# Side-chain substitutions in a minibinder directed at a Glomeromycetes MJ1316 domain

A tryptophan set among charged residues on a helix marked the binding site on the target, the MJ1316 RNA cyclic group end recognition domain-containing protein from Glomeromycetes. All structures and binding effects described here were computed rather than measured and, however plausible, remain predictions.

Target sequence: MSKVQRLKPAHKIYERLLWDQDCISGANFVIGYEDRFLGIMEATREEFESEEIPFHRVRYFKDVETGQHIWDREKRIDLITRIVL

Starting minibinder, 94 residues: GLLRRRRAYVDADVPGLSFLARVTFEADGSATVDMRALDRRGRPFASATARLPAPASRREILETARRMIIRTAGLPPDAPFPLDADYLDALLNQ

Modelled complex:
């Protein structure tokens, strides 16, 4: 079940993705964000930080390897899982 | 393997600050709680760590995270703020 009623805010998801890079989905992601003029754009982590894109414009975090949206604001997806062993 | 550790999160907001606490369970049932305070840009600027001996319960984990947040944020010991334990609960119910 990937849809949730209450979605965690993007800034907490971002920090978890960075902090927990040894988790499967946290190591390699791109940030989808809304640009006022160009519509939905994607940034690498480095571009996101250097351009100081505000978190309220973030629409999704996407796993680069699979193309799956790990977190999606409009679709209310939160697929951040932890390794359970 | 090193990926056998189970991890979950507890998060909270107080006025002006956000917190994320990572809970790492060891095979013996002990747990480590690593807390990070986040600024307006979502960057960590303060941290704390606590260790809980086995068996580490949900109640002890949340009480520990609360104390760490209160201390870091300079709040009174009885400050009312919710802890969001959805990720922790998802892990514990597996």
């Amino acid at each position: 079940m990937s849809k949730v009623q209450r979605l965690k805010p993007a800034h907490k998801i971002y920090e978890r993705l960075l902090w927990d890079q040894d988790c499967i989905s946290g190591a390699n992601f791109v940030i989808g964000y809304e640009d006022r003029f160009l519509g939905i754009m994607e940034a690498t982590r480095e571009e996101f930080e250097s351009e100081e894109i505000p978190f309220h414009r973030v629409r999704y975090f996407k796993d680069v390897e699979t193309g799956q949206h790990i977190w999606d604001r409009e679709k209310r997806i939160d697929l951040i899982t932890r390794i359970v062993l | 393997g090193l990926l056998r550790r189970r991890r979950a999160y507890v998060d909270a907001d107080v006025p002006g600050l956000s917190f994320l606490a990572r809970v790492t369970f060891e095979a013996d049932g002990s747990a480590t709680v690593d807390m990070r305070a986040l600024d307006r840009r979502g960057r960590p600027f303060a941290s704390a760590t606590a260790r809980l001996p086995a068996p580490a319960s949900r109640r002890e984990i949340l009480e520990t995270a609360r104390r760490m947040i209160i201390r870091t944020a300079g709040l009174p010991p009885d400050a009312p703020f919710p802890l969001d334990a959805d990720y922790l609960d998802a892990l514990l119910n597996q």

The binder laid three strands across the helix bearing target K12, E15, R16 and W19. Each mutant was made from and compared with the reference, the best design up to that point, initially the starting sequence. All substitutions were in the binder.

## A8R/D11N

On binder strand 1, A8 had no stable partner, while D11 formed salt bridges with target K8 and K12. Bearing A8R/D11N, the binder was predicted to bind much less strongly. No reliable pose emerged. Removing a negative charge beside two lysines may have contributed, but could not be separated from adding the arginine.

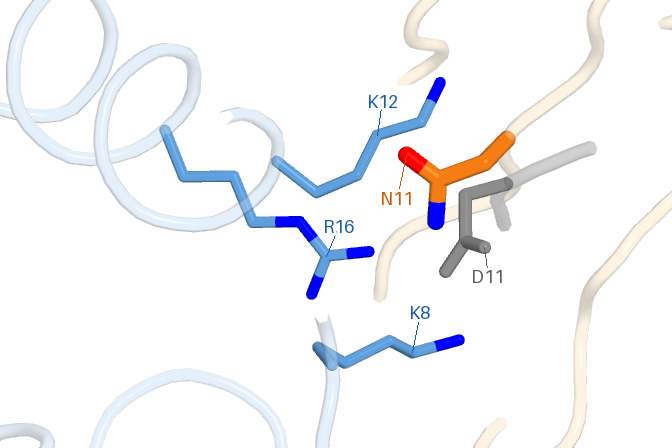
D11N beside target K8, K12 and R16, with the old side chain gray, the new one orange and target residues blue. Here and below, any dashes link polar atoms that lie close in one sampled model; the text counts only contacts that most of the models share.

## L3Y/D11E

Binder loop residue L3 grazed target D22 and L85, and binder D11 bridged target K8 and K12. Relative to the reference, L3Y/D11E seemed to disfavor complex formation in the model. The pose shifted: Y3 rested against target D20, E11 paired with target K8 and R16, and binder Y9 lost contact with target W19. The longer acid may have fitted the lysine pair poorly, although Y3 could also have driven the shift.

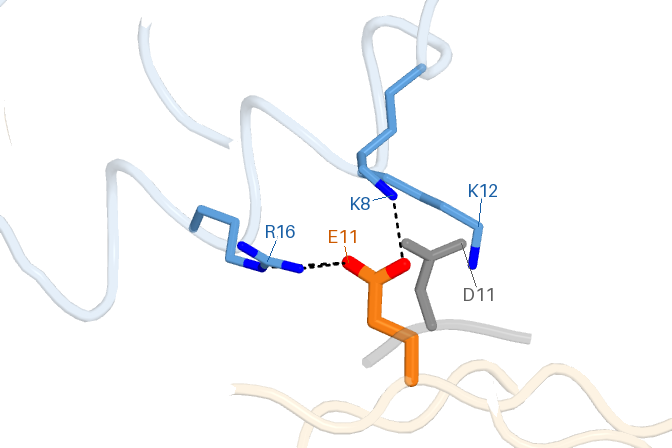
D11E with target K8, K12 and R16.

## L3F/A8I

Binder L3 lay at the fringe of target D22 and L85, and binder A8 made no lasting contact. L3F/A8I was expected to lower affinity. The mutant could not be placed with confidence, so contacts offered no explanation.

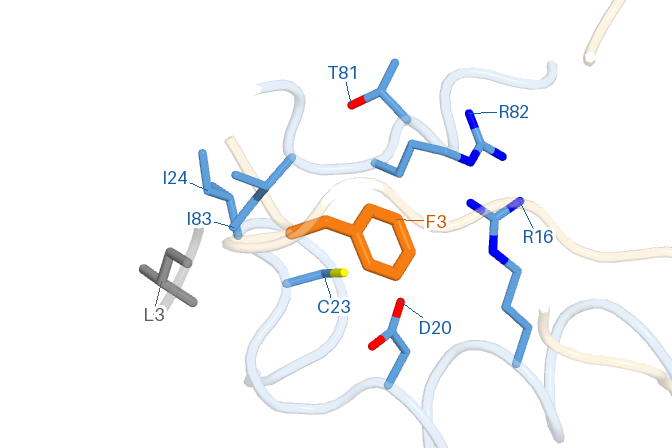
L3F superimposed on the reference pose, near target D20, C23, I24 and R82.

## R7K/D13L

On binder strand 1, R7 formed salt bridges with target D20 and D22, and binder D13 formed one with target K12. The computed verdict on R7K/D13L was detrimental. The pose was uncertain. Leucine cannot form a salt bridge and lysine has less reach than arginine, so either substitution may have weakened charge pairing.

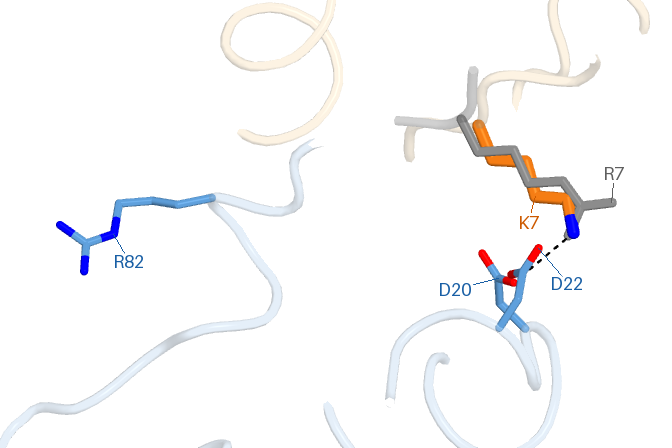
R7K with target D20, D22 and R82.

## R5I/R41H

In the binder loops, R5 had no regular partner and R41 only brushed target E52 and F55. With R5I/R41H, the binder was predicted to bind less strongly. No dependable pose was obtained, and the sparse original contacts left the cause unclear.

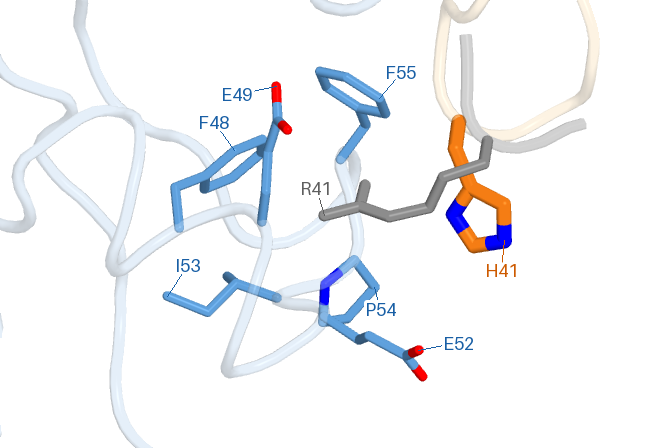
R41H overlaid on the reference pose, near target E49, E52, I53 and F55.

## L38F/G42A

Binder L38, on strand 3, lay against target E15, while binder loop residue G42 skimmed target H11, E15 and F55. Compared with the reference, L38F/G42A appeared to favor modelled complex formation strongly, and the mutant became the reference.

F38 stayed against target E15, and A42 nestled against target Y14, E15 and F55. Binder D13 and S18 gained hydrogen bonds to the target helix, although binder R7 lost both salt bridges and binder D11 lost the one to target K12. The added ring and methyl group probably improved the fit around target E15, but neither was tested alone.

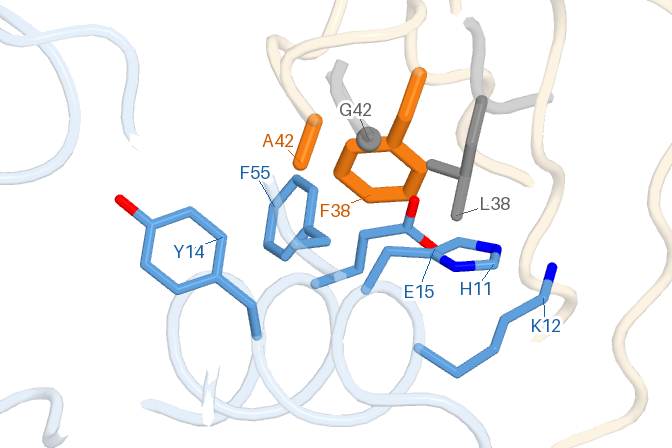
L38F and G42A with target H11, Y14, E15 and F55.

## L20F/R41A

Binder L20, on strand 2, contacted target E15, R16 and W19. Binder R41 now lay against target E52 and hydrogen-bonded to the target I53 backbone. L20F/R41A was expected to reduce affinity. F20 kept the leucine's partners and added target K12, whereas A41 scarcely reached target F55. Losing the loop's attachment may have outweighed any extra packing, or the ring may itself have fitted poorly.

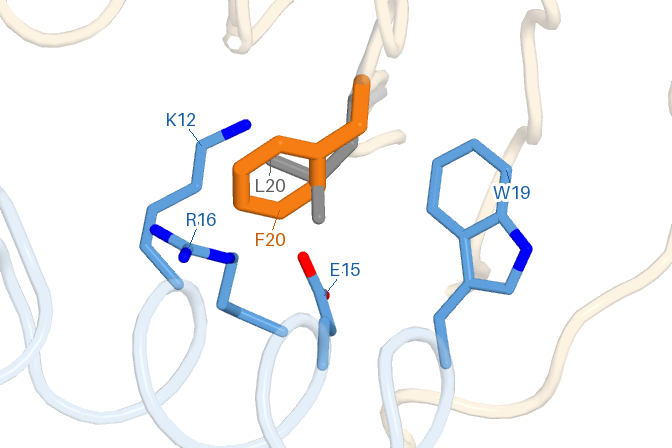
L20F with target K12, E15, R16 and W19.

## Y9W/P77D

Binder Y9, on strand 1, touched target R16, W19 and D20, hydrogen-bonding to the last. Binder loop residue P77 had no steady partner. The prediction for Y9W/P77D was highly beneficial, and both substitutions joined L38F/G42A in the reference.

W9 lay against target R16 and W19 without the hydrogen bond, and D77 remained unengaged. Binder D11 regained its salt bridge to target K12, and binder Y87 moved onto target I83, hydrogen-bonding to the target V84 backbone. A broad indole suits arginine and tryptophan neighbors, making W9 the likelier contributor, although D77 could not be excluded.

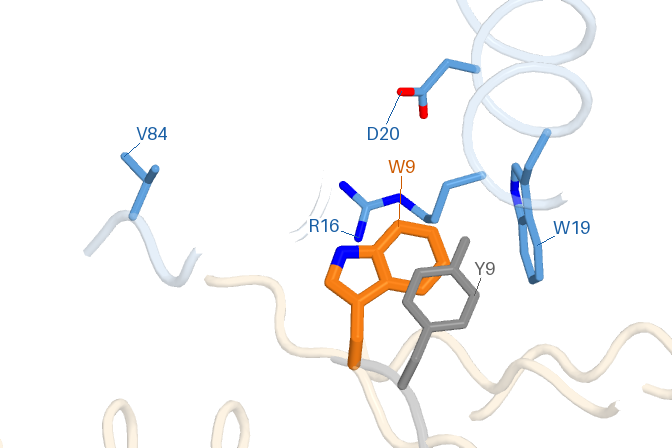
Y9W with target R16, W19, D20 and V84.

## F19L/R22E

On binder strand 2, F19 made a backbone hydrogen bond to target K12, and binder R22 leaned on target W19. Carrying F19L/R22E, the binder was predicted to bind far less strongly. Both contacts persisted, but E22 sat close to target D20. Repulsion between these acids was a plausible cause, with the loss of the phenyl ring a possible second.

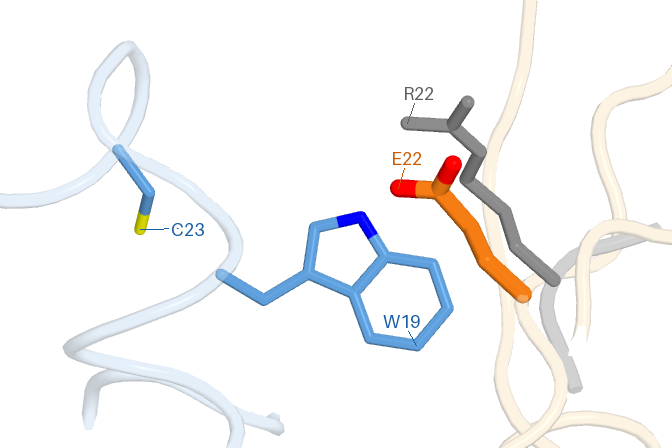
R22E with target W19 and C23.

## F19L/L20Q

The binder F19 backbone bonded to target K12, while binder L20 sat among target E15, R16 and W19. Against the reference, F19L/L20Q seemed to disfavor complex formation sharply in the model. L19 kept the backbone bond. Q20 hydrogen-bonded to target E15, R16 and the K12 backbone but lost target W19. These polar bonds may not have repaid the cost of removing water from an amide.

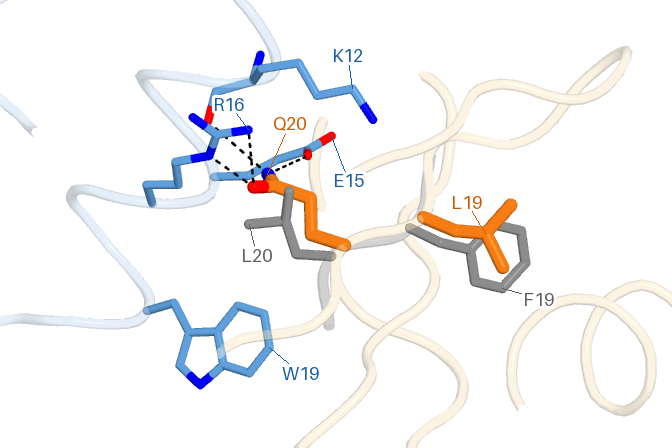
F19L and L20Q with target K12, E15, R16 and W19.

## F19Y/A42G

Binder F19 held target K12 through a backbone bond, and binder A42 fitted against target Y14, E15 and F55. F19Y/A42G was expected to lower affinity substantially. Y19 preserved the bond, but G42 made only glancing contacts. This agreed with a packing role for the alanine methyl group, although the accompanying tyrosine prevented a clean test.

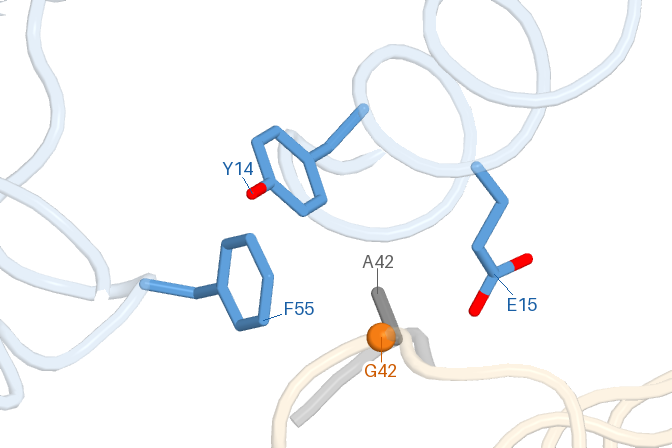
A42G with target Y14, E15 and F55.

## F19R/L20E

Binder F19 supplied a backbone bond to target K12, and binder L20 covered target E15, R16 and W19. The calculations judged F19R/L20E strongly detrimental. R19 retained the bond, and E20 formed a salt bridge with target R16 but lay near target E15. Binder A12 and D13 lost their bonds to target K12. Like-charge repulsion and a loosened strand 1 probably outweighed the new pairing.

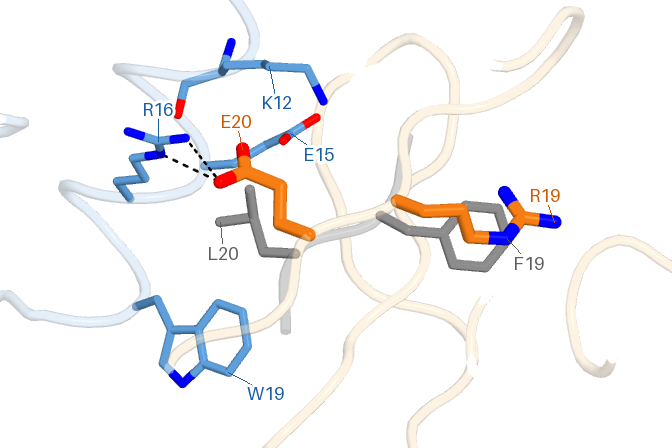
F19R and L20E with target K12, E15, R16 and W19.

## R41E/Y87E

Binder R41 engaged target E52 and the I53 backbone, while binder Y87, on helix 2, engaged target I83 and the V84 backbone. Bearing R41E/Y87E, the binder was predicted to bind less strongly. E41 faced the like charge of target E52. E87 paired with target K8 and R16 and touched target T81 and I83, but binder L91 lost target L85. Repulsion at the loop or a looser hold on the target's C-terminus could have explained the decline.

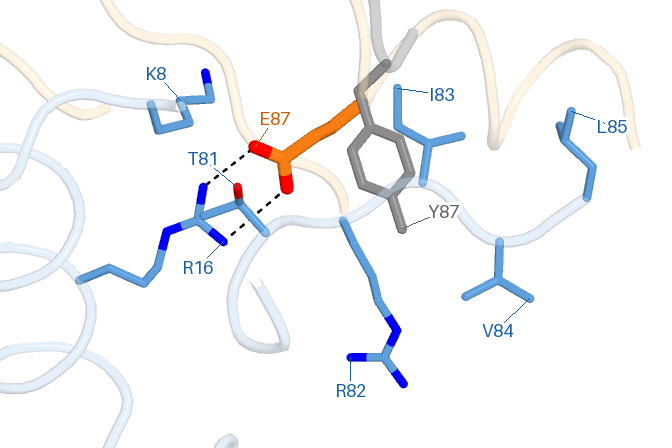
Y87E with target K8, R16, T81, I83 and V84.

## F38N/D84E

Binder F38 rested on target E15, and binder loop residue D84 formed a salt bridge with target K8. Relative to the reference, F38N/D84E appeared to disfavor modelled complex formation markedly. Both new residues kept those partners, but binder A42 lost target E15 and binder A90 lost target I83. The small, polar asparagine may have supported nearby packing poorly, or the longer acid may have displaced binder helix 2.

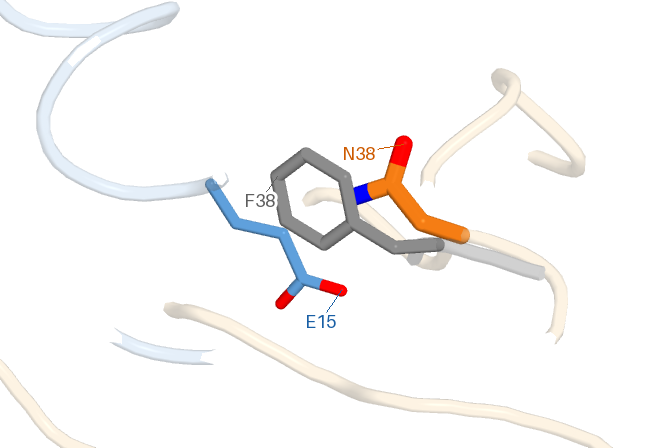
F38N with target E15.

## F19I/Q94L

Binder F19 made its backbone bond to target K12, and the binder's terminal Q94 just reached target L85. F19I/Q94L was expected to reduce affinity greatly. I19 kept the bond and L94 settled against target L85, which lost contact with binder L91. The salt bridge from binder D11 to target K12 gave way to one with target R16. The direct contacts did not explain so large a decline, leaving an indirect effect on the sheet possible.

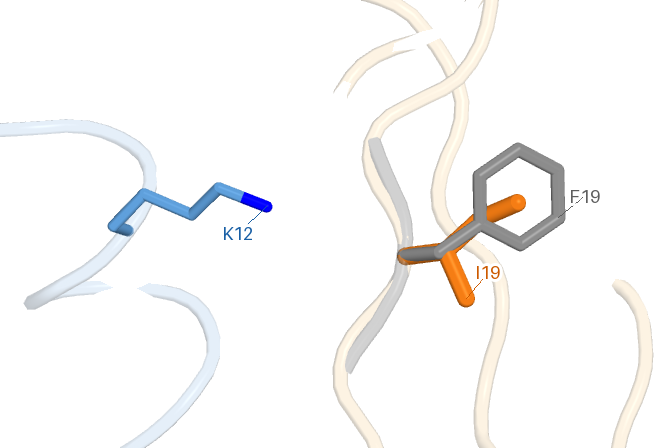
F19I with target K12.

## D13R/L20Q

Binder D13 hydrogen-bonded to target H11 and paired with target K12, while binder L20 contacted target E15, R16 and W19. The computed verdict on D13R/L20Q was severely detrimental. R13 lost both bonds and merely grazed target H11. Q20 kept the leucine's partners and added hydrogen bonds. Charge reversal beside target K12 and the cost of enclosing a polar amide were both likely contributors.

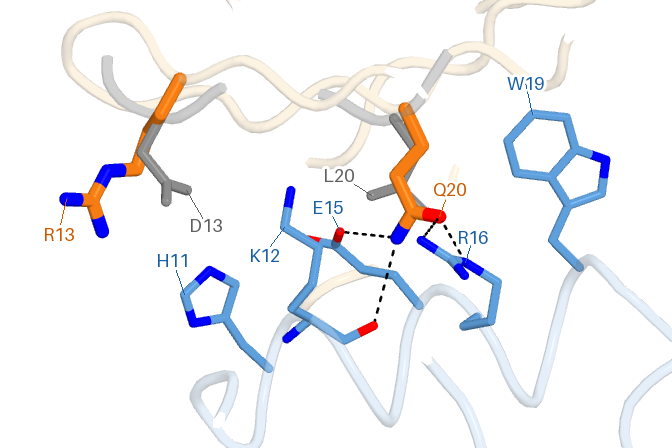
D13R and L20Q with target H11, K12, E15, R16 and W19.

## Y9W/L38F/G42A/P77D

The best design overall carried Y9W/L38F/G42A/P77D. It was predicted to bind far better than the starting design, and its interface was modelled with confidence.

Final sequence: GLLRRRRAWVDADVPGLSFLARVTFEADGSATVDMRAFDRRARPFASATARLPAPASRREILETARRMIIRTAGLPDDAPFPLDADYLDALLNQ

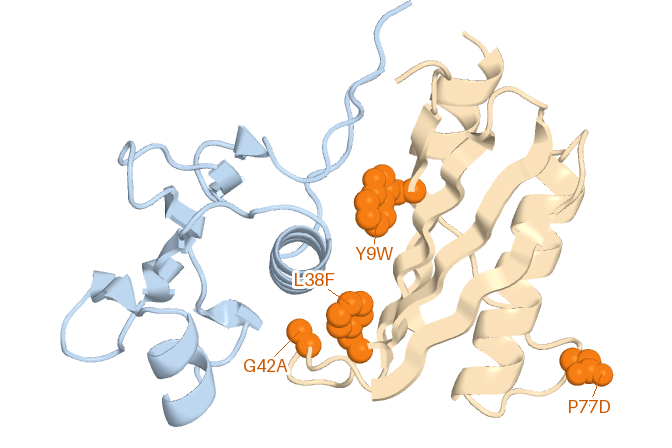
The final complex, with the target pale blue, the binder pale orange and the Y9W/L38F/G42A/P77D side chains as orange spheres.

Because substitutions came in pairs, preferences at single positions remained inferences. The predictions favored nonpolar packing along the target helix: tryptophan at binder position 9 against target R16 and W19, leucine at binder position 20 among target E15, R16 and W19, phenylalanine at binder position 38 over target E15, and alanine at binder position 42 against target Y14 and F55.

Around this core, they favored aspartates at binder positions 11, 13 and 84 facing target K8 and K12, arginines at binder positions 22 and 41 beside target W19 and E52 respectively, and tyrosine at binder position 87 on the target's C-terminal loop. Every mutant replacing binder F19 fared far worse despite keeping the backbone bond, suggesting a structural role for its ring.

The predictions disfavored acids near target E15, D20 or E52, a positive charge at binder position 13, and polar side chains at binder positions 20 and 38. Additional hydrogen bonds or salt bridges did not rescue mutants that gave up nonpolar packing or brought like charges together.